Target: Class I SAM-dependent methyltransferase (bacterial)
Target sequence: MMRRCPLCNTPKPALYHQDRRRDYYQCATCALVFVPAEQHLDARQEKAEYDQHQNSPHDTGYRRFLGRLFAPLVAKLPQDSHGLDFGCGPGPTLSVMFEEAGFAMAVYDIFYAPDVEVLNRQYDFITATEVLEHLARPGEELSQLVEKLVPGGYLGVMTKRVSTPEAFARWHYINDPTHVCFFSEATFCWIAERWDMAVEFPAADVVLLRR
Starting antibody Fv: VH: EVQLVQSGPELKKPGASVKVSCKASGYTFTDHAMNWVRQAPGQGLEWMGWIDVRYRITTYADDFKGRFVFSLDTSVSTAYLQISSLKAEDTAVYYCERGVFTGNWGQGTLVTVSS VL: DIQVTQSPSSLSASVGDRVTITCITSTDDPVVFNWYQQKPGKVPKLLISGTSKLQPGVPSRFSGSGSGTDFTLTISSLQPEDVATYYCLQFLAGSFTFGQGTKVEIK

In silico complex, binder last:
Amino acid sequence: MMRRCPLCNTPKPALYHQDRRRDYYQCATCALVFVPAEQHLDARQEKAEYDQHQNSPHDTGYRRFLGRLFAPLVAKLPQDSHGLDFGCGPGPTLSVMFEEAGFAMAVYDIFYAPDVEVLNRQYDFITATEVLEHLARPGEELSQLVEKLVPGGYLGVMTKRVSTPEAFARWHYINDPTHVCFFSEATFCWIAERWDMAVEFPAADVVLLRR
Amino acid sequence: EVQLVQSGPELKKPGASVKVSCKASGYTFTDHAMNWVRQAPGQGLEWMGWIDVRYRITTYADDFKGRFVFSLDTSVSTAYLQISSLKAEDTAVYYCERGVFTGNWGQGTLVTVSS
Amino acid sequence: DIQVTQSPSSLSASVGDRVTITCITSTDDPVVFNWYQQKPGKVPKLLISGTSKLQPGVPSRFSGSGSGTDFTLTISSLQPEDVATYYCLQFLAGSFTFGQGTKVEIK
């Protein structure tokens, strides 16, 4: 079976990097770097990795980290905006920060908050912090997220971005076995064009996409 | 229409306690945090802290840790501020505010502490 | 320990003057500022949220701007009804800090 990019479906990605654990391919069209599906953890293994993270809404360091997305996004939002914290994890923190600011929030996480009813409505904004790198099929997931945005709505993303192949090879970010997709600025520009969105890069690990 | 209606003024002696209420209407109470703000006579605004209604998480500003307690009764959409061991310097107007981006303030509750 | 310094503490200006009030934060972290107007005996009124977003019903002579550590509220042409005390509020995730206030008067 021919290997295809999980974001844009372009066939025949080139080998980009290889380490002792996994292979990494790069799409020639959207520049996504990804791990082949046969090398992904299964759901039980994946959850076991996430359970080792004990984030809390009381952790000031974690709140400061999330502030890199929170501050530029909140400045864009209309009064009384409703948001979805997609992939909120075991200790929802970003949704608490938005509620503190006066925004209504829903949360979703396939492992820790699996109420699919929240996915059956539209939102003024959606956040995905440290989520995109875990998606086995980011093209399908992004298409569904964009459909849940109202016109003019924002998708706020936190994920570290690919730079050079040399930096990638030494990058601690690839050592996490749950990280299977790695996005560059070029990849987000492709996403913006594909779904007819405006894109901004307020910080090195923050992307704002507006429908 | 969003409304935050606070309890009436209080006159207390030092050492007493007071409980200020803030009844919310016109929105889904669990969708927003409730902030508390103090203003002593002739002074500026001081953020006291907030309570997240959905998750029941509280944060107090450093100067308000200890004698000041935020609480909720979601069955009547009401937030409370309790102040124990009242001191003369607690004399102030106390405001509730729905989330800092909303502009929805209660009318204020004057608490006067005098011997 | 994050400090917000609001200046000036008071000012006096003529009707029609441009007025600028500044808040400076001690943090390098990303922050946004809200701006409030308070008239004597009244509850505070939110004018600007998220650094620059003008609230509904607020006259367009009010504007907010800034980035990094320096944030400003500007009144492009001061009017008699603008006599009030103005406060900034720094909104950093998990922490809110009011500025000290600026009393604005007409000459």

Nothing here was measured: every structure, contact and binding effect comes from computational prediction.

### Candidate 1: HC Tyr55Lys

Tyr55Lys on the heavy chain (HC) is a poorer predicted binder than the starting design, which stayed the baseline. Residues are numbered straight along each chain. Tyr55 sits in CDR-H2, where it made light contact with the target's Val96, Glu99 and Val107. Lys55 could not be placed with confidence. Its charge might have suited Glu99, but losing the aromatic ring beside two valines probably cost more.

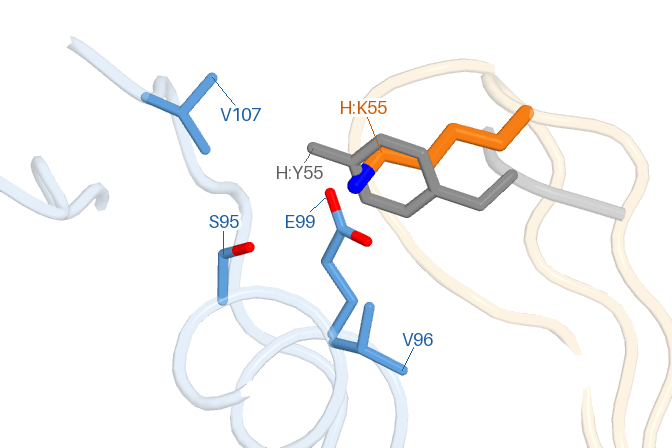
HC Tyr55Lys near target Ser95, Val96, Glu99 and Val107, with the old side chain in gray, the new one in orange and the target's residues in blue. Throughout, dashed lines are the polar contacts of just the one model drawn; the text goes by what most predictions agree on, which may be fewer bonds.

### Candidate 2: LC Ala93Lys

On the light chain (LC), the mutation Ala93Lys also gives a poorer predicted binder, and it was not kept. Ala93, in CDR-L3, rested against the target's Met97. The lysine had no reliable position in the model. A likely reason is size and charge: a long, charged side chain replaced a small nonpolar one at a nonpolar contact.

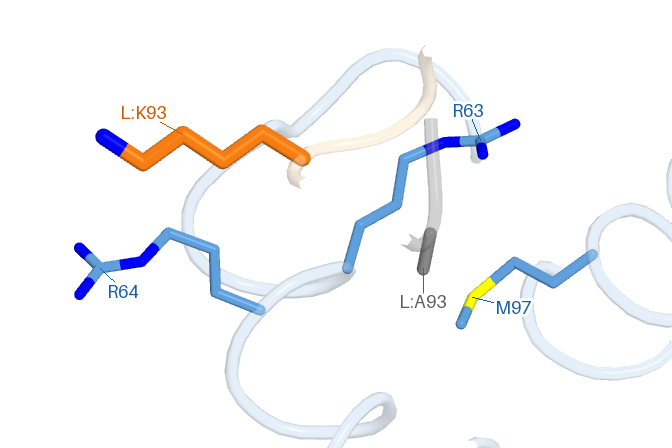
LC Ala93Lys laid onto the earlier design's pose, with target Arg63, Arg64 and Met97.

### Candidate 3: HC Arg98Asn

Arg98Asn, in CDR-H3, is about as good a predicted binder as the baseline, so the baseline did not change. Arg98 formed a salt bridge with the target's Asp80. Asn98 has no charge to do that and only grazed Gly102. Elsewhere, the backbone of LC Ala93 picked up a hydrogen bond to target Arg63, which may have offset some of the loss.

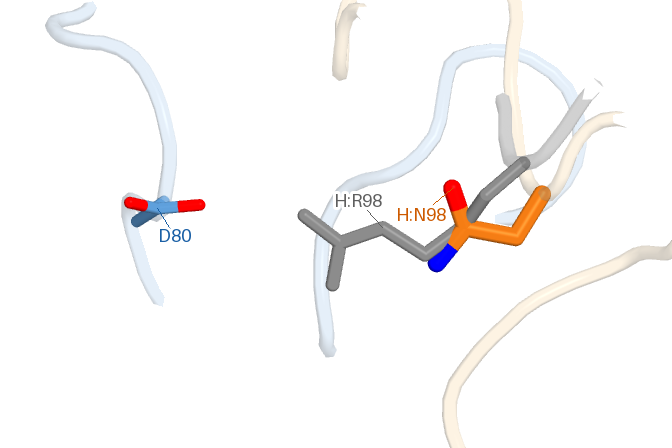
HC Arg98Asn beside target Asp80.

### Candidate 4: HC Arg54Asp

With Arg54Asp in CDR-H2, the design becomes a poorer predicted binder, and the mutation was dropped. Arg54 paired with the target's Glu99 in a salt bridge, and its side chain also hydrogen-bonded to the backbone of Met105. Asp54 was not confidently positioned. The swap puts a negative charge where a positive one had faced an acid, so repulsion is a reasonable inference.

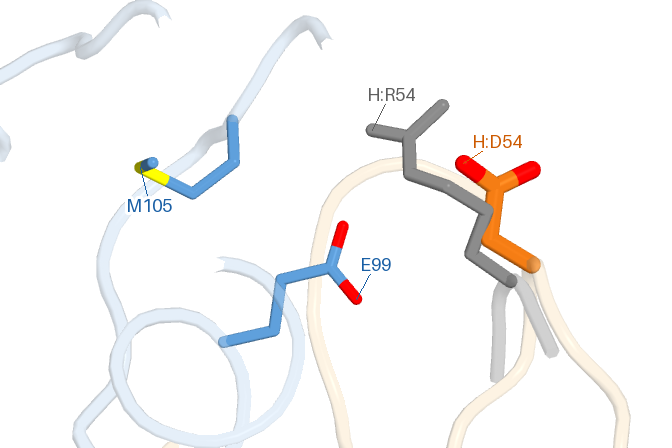
HC Arg54Asp with target Glu99 and Met105.

### Candidate 5: HC Asp52Asn

Asp52Asn is a far better predicted binder than the starting design, and it became the new baseline. This CDR-H2 residue also lies near target Glu99. Asp52 set one negative charge close to another; Asn52 is neutral, similar in size, and formed a hydrogen bond with Glu99. Relief of that repulsion probably accounts for much of the gain. The LC Ala93 backbone bond to target Arg63 appeared here too, but it had also accompanied Arg98Asn, which brought no improvement.

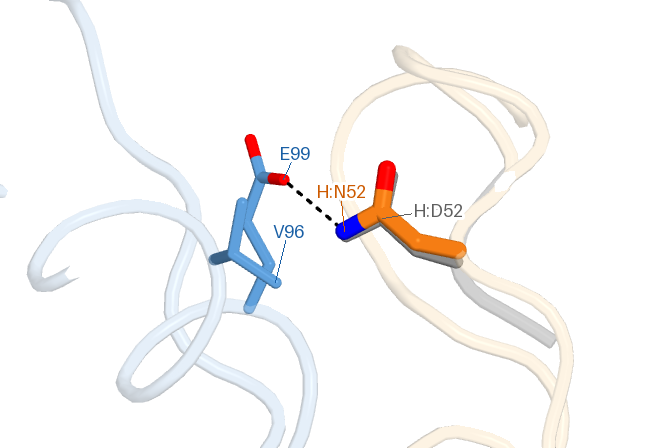
HC Asp52Asn with target Val96 and Glu99.

### Candidate 6: HC Ile57Leu

Ile57Leu, tested on the Asp52Asn baseline, is a poorer predicted binder and went no further. Ile57, in CDR-H2, touched both Pro57 and His58 of the target. Leu57 kept the proline contact but lost the histidine. The two side chains are equally greasy and the same size, so their different branching may be what matters.

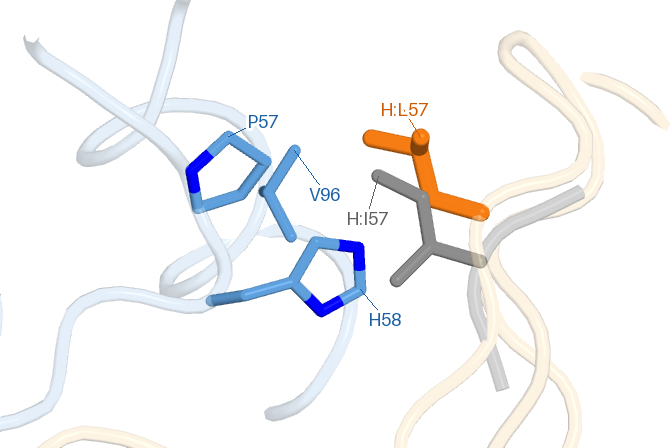
HC Ile57Leu with target Pro57, His58 and Val96.

### Candidate 7: LC Asp29Glu

Changing LC Asp29 to Glu, in CDR-L1, makes no real difference to predicted binding, and the baseline stayed put. Asp29 lay against the target's Arg64 and formed a salt bridge with it, and Glu29 did both as well. The negative charge is probably the feature that counts, with the extra length of glutamate making little difference.

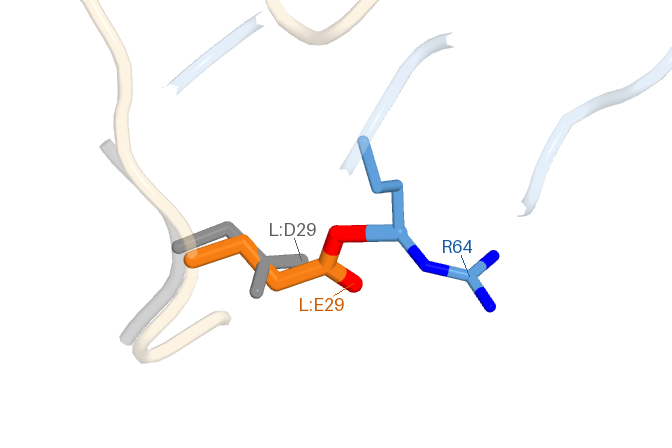
LC Asp29Glu with target Arg64.

### Candidate 8: LC Pro30Gln

Pro30Gln, one position along in CDR-L1, is a poorer predicted binder, so Pro30 remained. The proline had sat firmly against target Arg68. Gln30 reached Gly67, Arg68 and Ala71, but only loosely. A flexible polar side chain seems a weak substitute for a compact, rigid one here.

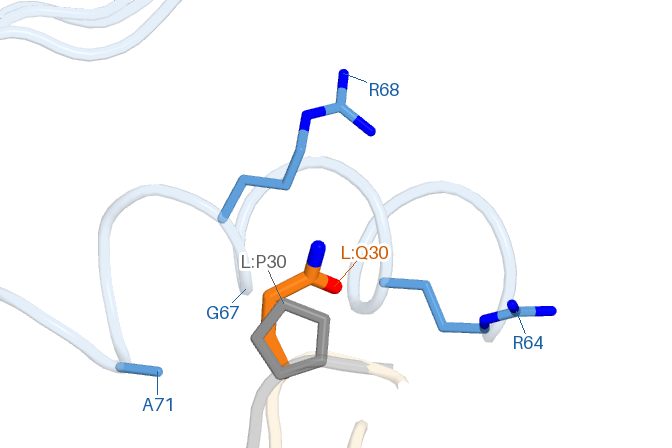
LC Pro30Gln with target Arg64, Gly67, Arg68 and Ala71.

### Candidate 9: HC Phe101Leu

Phe101Leu is a far poorer predicted binder than the baseline, and it was rejected. Phe101, in CDR-H3, filled a nonpolar patch formed by the target's Val74, Ala101 and Phe103, while its backbone paired with that of Ala101. The model gave no dependable placement for Leu101. Leucine is also nonpolar, so the likely loss is the aromatic ring and its larger surface.

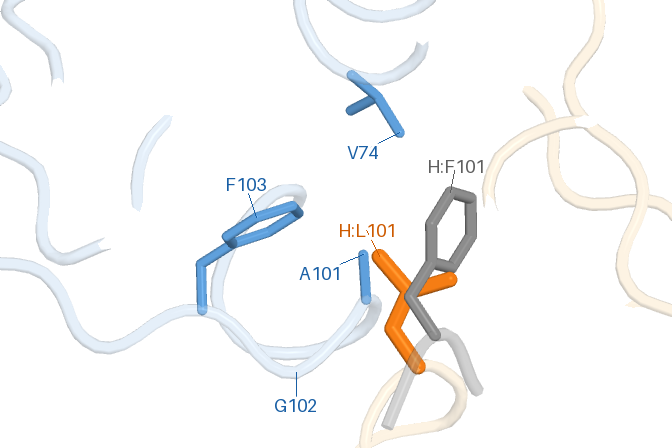
HC Phe101Leu with target Val74, Ala101, Gly102 and Phe103.

### Candidate 10: HC His32Asn

His32Asn is a better predicted binder, and it joined Asp52Asn in the baseline. In CDR-H1, His32 hydrogen-bonded through its side chain to the backbone of target Gly102 and touched Gly102, Phe103 and Ala104. Asn32 kept the hydrogen bond and the Gly102 contact but gave up the other two. Fewer contacts do not explain a gain, so the cause remains open.

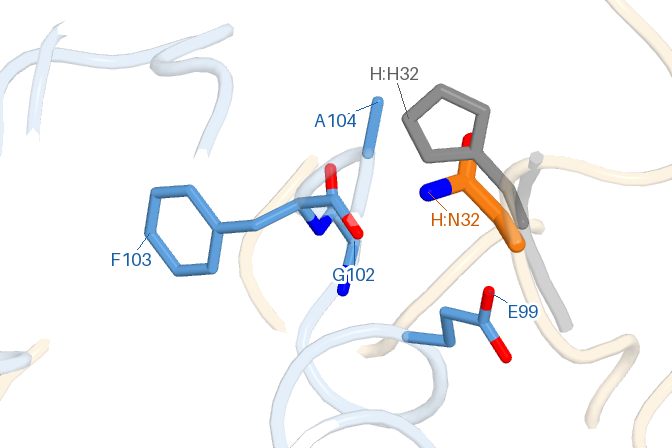
HC His32Asn with target Glu99, Gly102, Phe103 and Ala104.

### Candidate 11: LC Ala93Gln

Ala93Gln gives a poorer predicted binder, leaving the baseline as it was. In the current baseline, Ala93 touched target Arg63 and Arg64 and made a backbone hydrogen bond to Arg63. Gln93 retained all of this. Nearby, LC Asp29 gained contact with Arg64, while HC Trp50 lost contact with Arg63. The local contacts do not settle the matter, though lysine also failed here, so a longer side chain may simply fit badly.

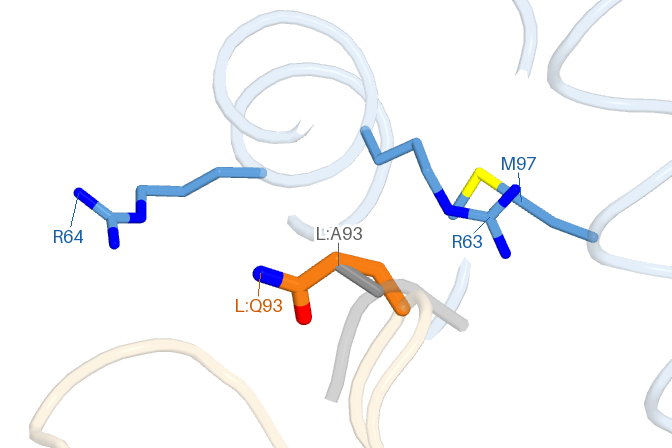
LC Ala93Gln with target Arg63, Arg64 and Met97.

### Candidate 12: HC Gly99Phe

Gly99Phe, in CDR-H3, is a far poorer predicted binder and was discarded. Gly99 passed close to the target's Glu99, Glu100, Ala101 and Gly102 with only slight contact. Phe99 had no trustworthy position. Glycine has no side chain, so the likeliest problem is that a bulky ring does not fit in so close a space.

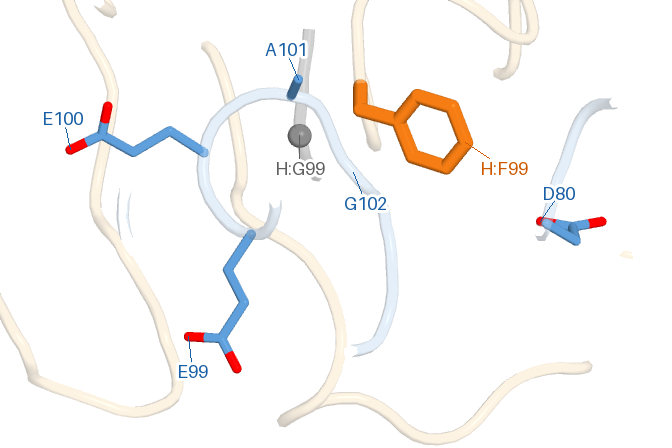
HC Gly99Phe with target Asp80, Glu99, Glu100, Ala101 and Gly102.

### Candidate 13: HC Arg98Tyr

Arg98Tyr is a far poorer predicted binder, and Arg98 stayed. The salt bridge to target Asp80 disappeared, and Tyr98 found no lasting contact of its own. Two other bonds went too: HC Asn32 to the backbone of Gly102, and the backbone pairing of HC Ala33 with Glu99. Asn98 had also lost the salt bridge, at little predicted cost in the starting design, so the bulky aromatic ring may be the larger problem.

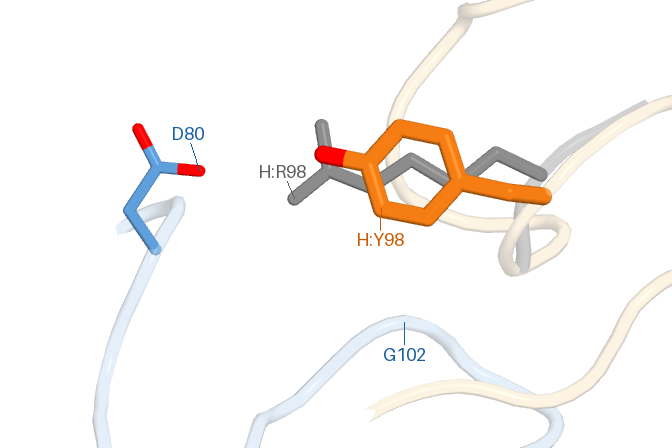
HC Arg98Tyr with target Asp80 and Gly102.

### Candidate 14: HC Val100Ala

Val100Ala is a better predicted binder, and it was carried forward with Asp52Asn and His32Asn. This CDR-H3 residue pairs backbone to backbone with the target's Glu100, and that bond was present before and after. The listed contacts therefore do not explain the improvement. A smaller side chain may ease the fit of the loop, but that is only a guess.

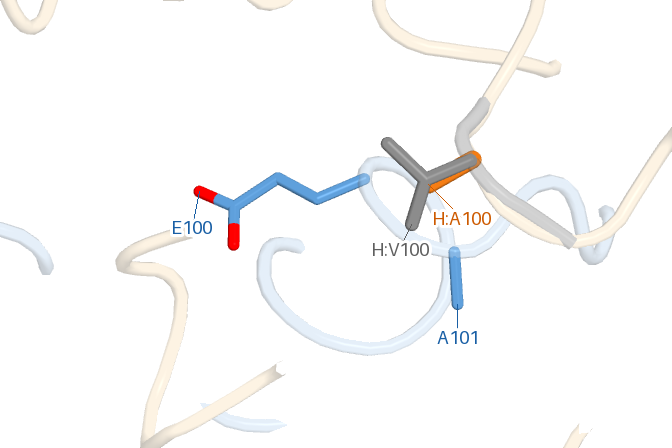
HC Val100Ala with target Glu100 and Ala101.

### Candidate 15: LC Asp29Glu

Asp29Glu, retried on the newer baseline, is again level with it as a predicted binder, and it was not adopted. Both acids formed the salt bridge with target Arg64; Glu29 also lay against that arginine. The extra contact brought no visible benefit, which again suggests that charge matters more than length here.

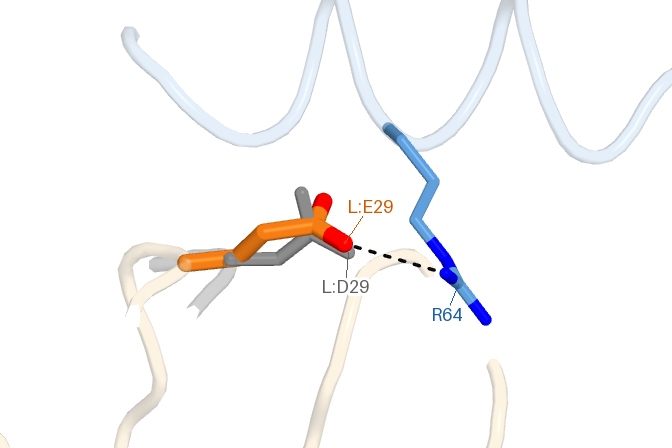
LC Asp29Glu with target Arg64 in the later baseline.

### Candidate 16: LC Gly50Asp

Gly50Asp is a far poorer predicted binder, so the baseline held. Gly50, in CDR-L2, only brushed the target's Ala75. Asp50 could not be modelled with any certainty. The mutation adds both bulk and a negative charge beside a small nonpolar residue, and this single test cannot say which does the harm.

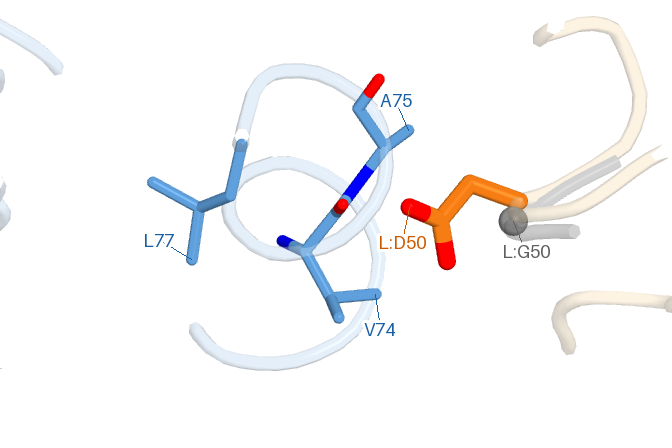
LC Gly50Asp laid onto the earlier design's pose, with target Val74, Ala75 and Leu77.

### The final design and what this target wants

The overall best carries HC Asp52Asn, His32Asn and Val100Ala, and is a far better predicted binder than the starting design.

Final design: VH: EVQLVQSGPELKKPGASVKVSCKASGYTFTDNAMNWVRQAPGQGLEWMGWINVRYRITTYADDFKGRFVFSLDTSVSTAYLQISSLKAEDTAVYYCERGAFTGNWGQGTLVTVSS VL: DIQVTQSPSSLSASVGDRVTITCITSTDDPVVFNWYQQKPGKVPKLLISGTSKLQPGVPSRFSGSGSGTDFTLTISSLQPEDVATYYCLQFLAGSFTFGQGTKVEIK

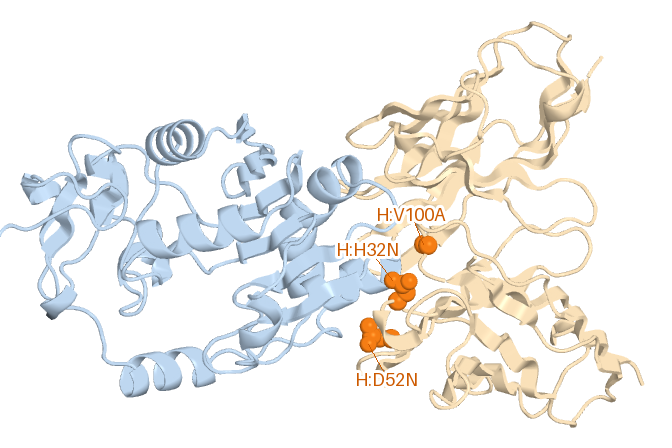
The whole final complex, with the target in pale blue, the binder in pale orange and the side chains that differ from the start as orange spheres.

Around target Glu99, the predictions favor a positive or neutral polar partner: arginine at HC 54 and asparagine, not aspartate, at HC 52. Target Arg64 wants an acid at LC 29, and either one serves. Arginine at HC 98 pairs with Asp80; asparagine was tolerated there in the starting design, but tyrosine should be avoided.

The nonpolar contacts are particular about shape. The predictions favor phenylalanine at HC 101, isoleucine at HC 57, tyrosine over lysine at HC 55, and proline over glutamine at LC 30. Tight spots call for small residues: glycine at HC 99 and LC 50, alanine at LC 93, and alanine over valine at HC 100. Asparagine beats histidine at HC 32, for reasons the contacts leave unclear.

HC Trp50 and Thr102, and LC Val32, Lys53 and Phe91, also touch the target in the final model, but none was varied, so their importance remains untested.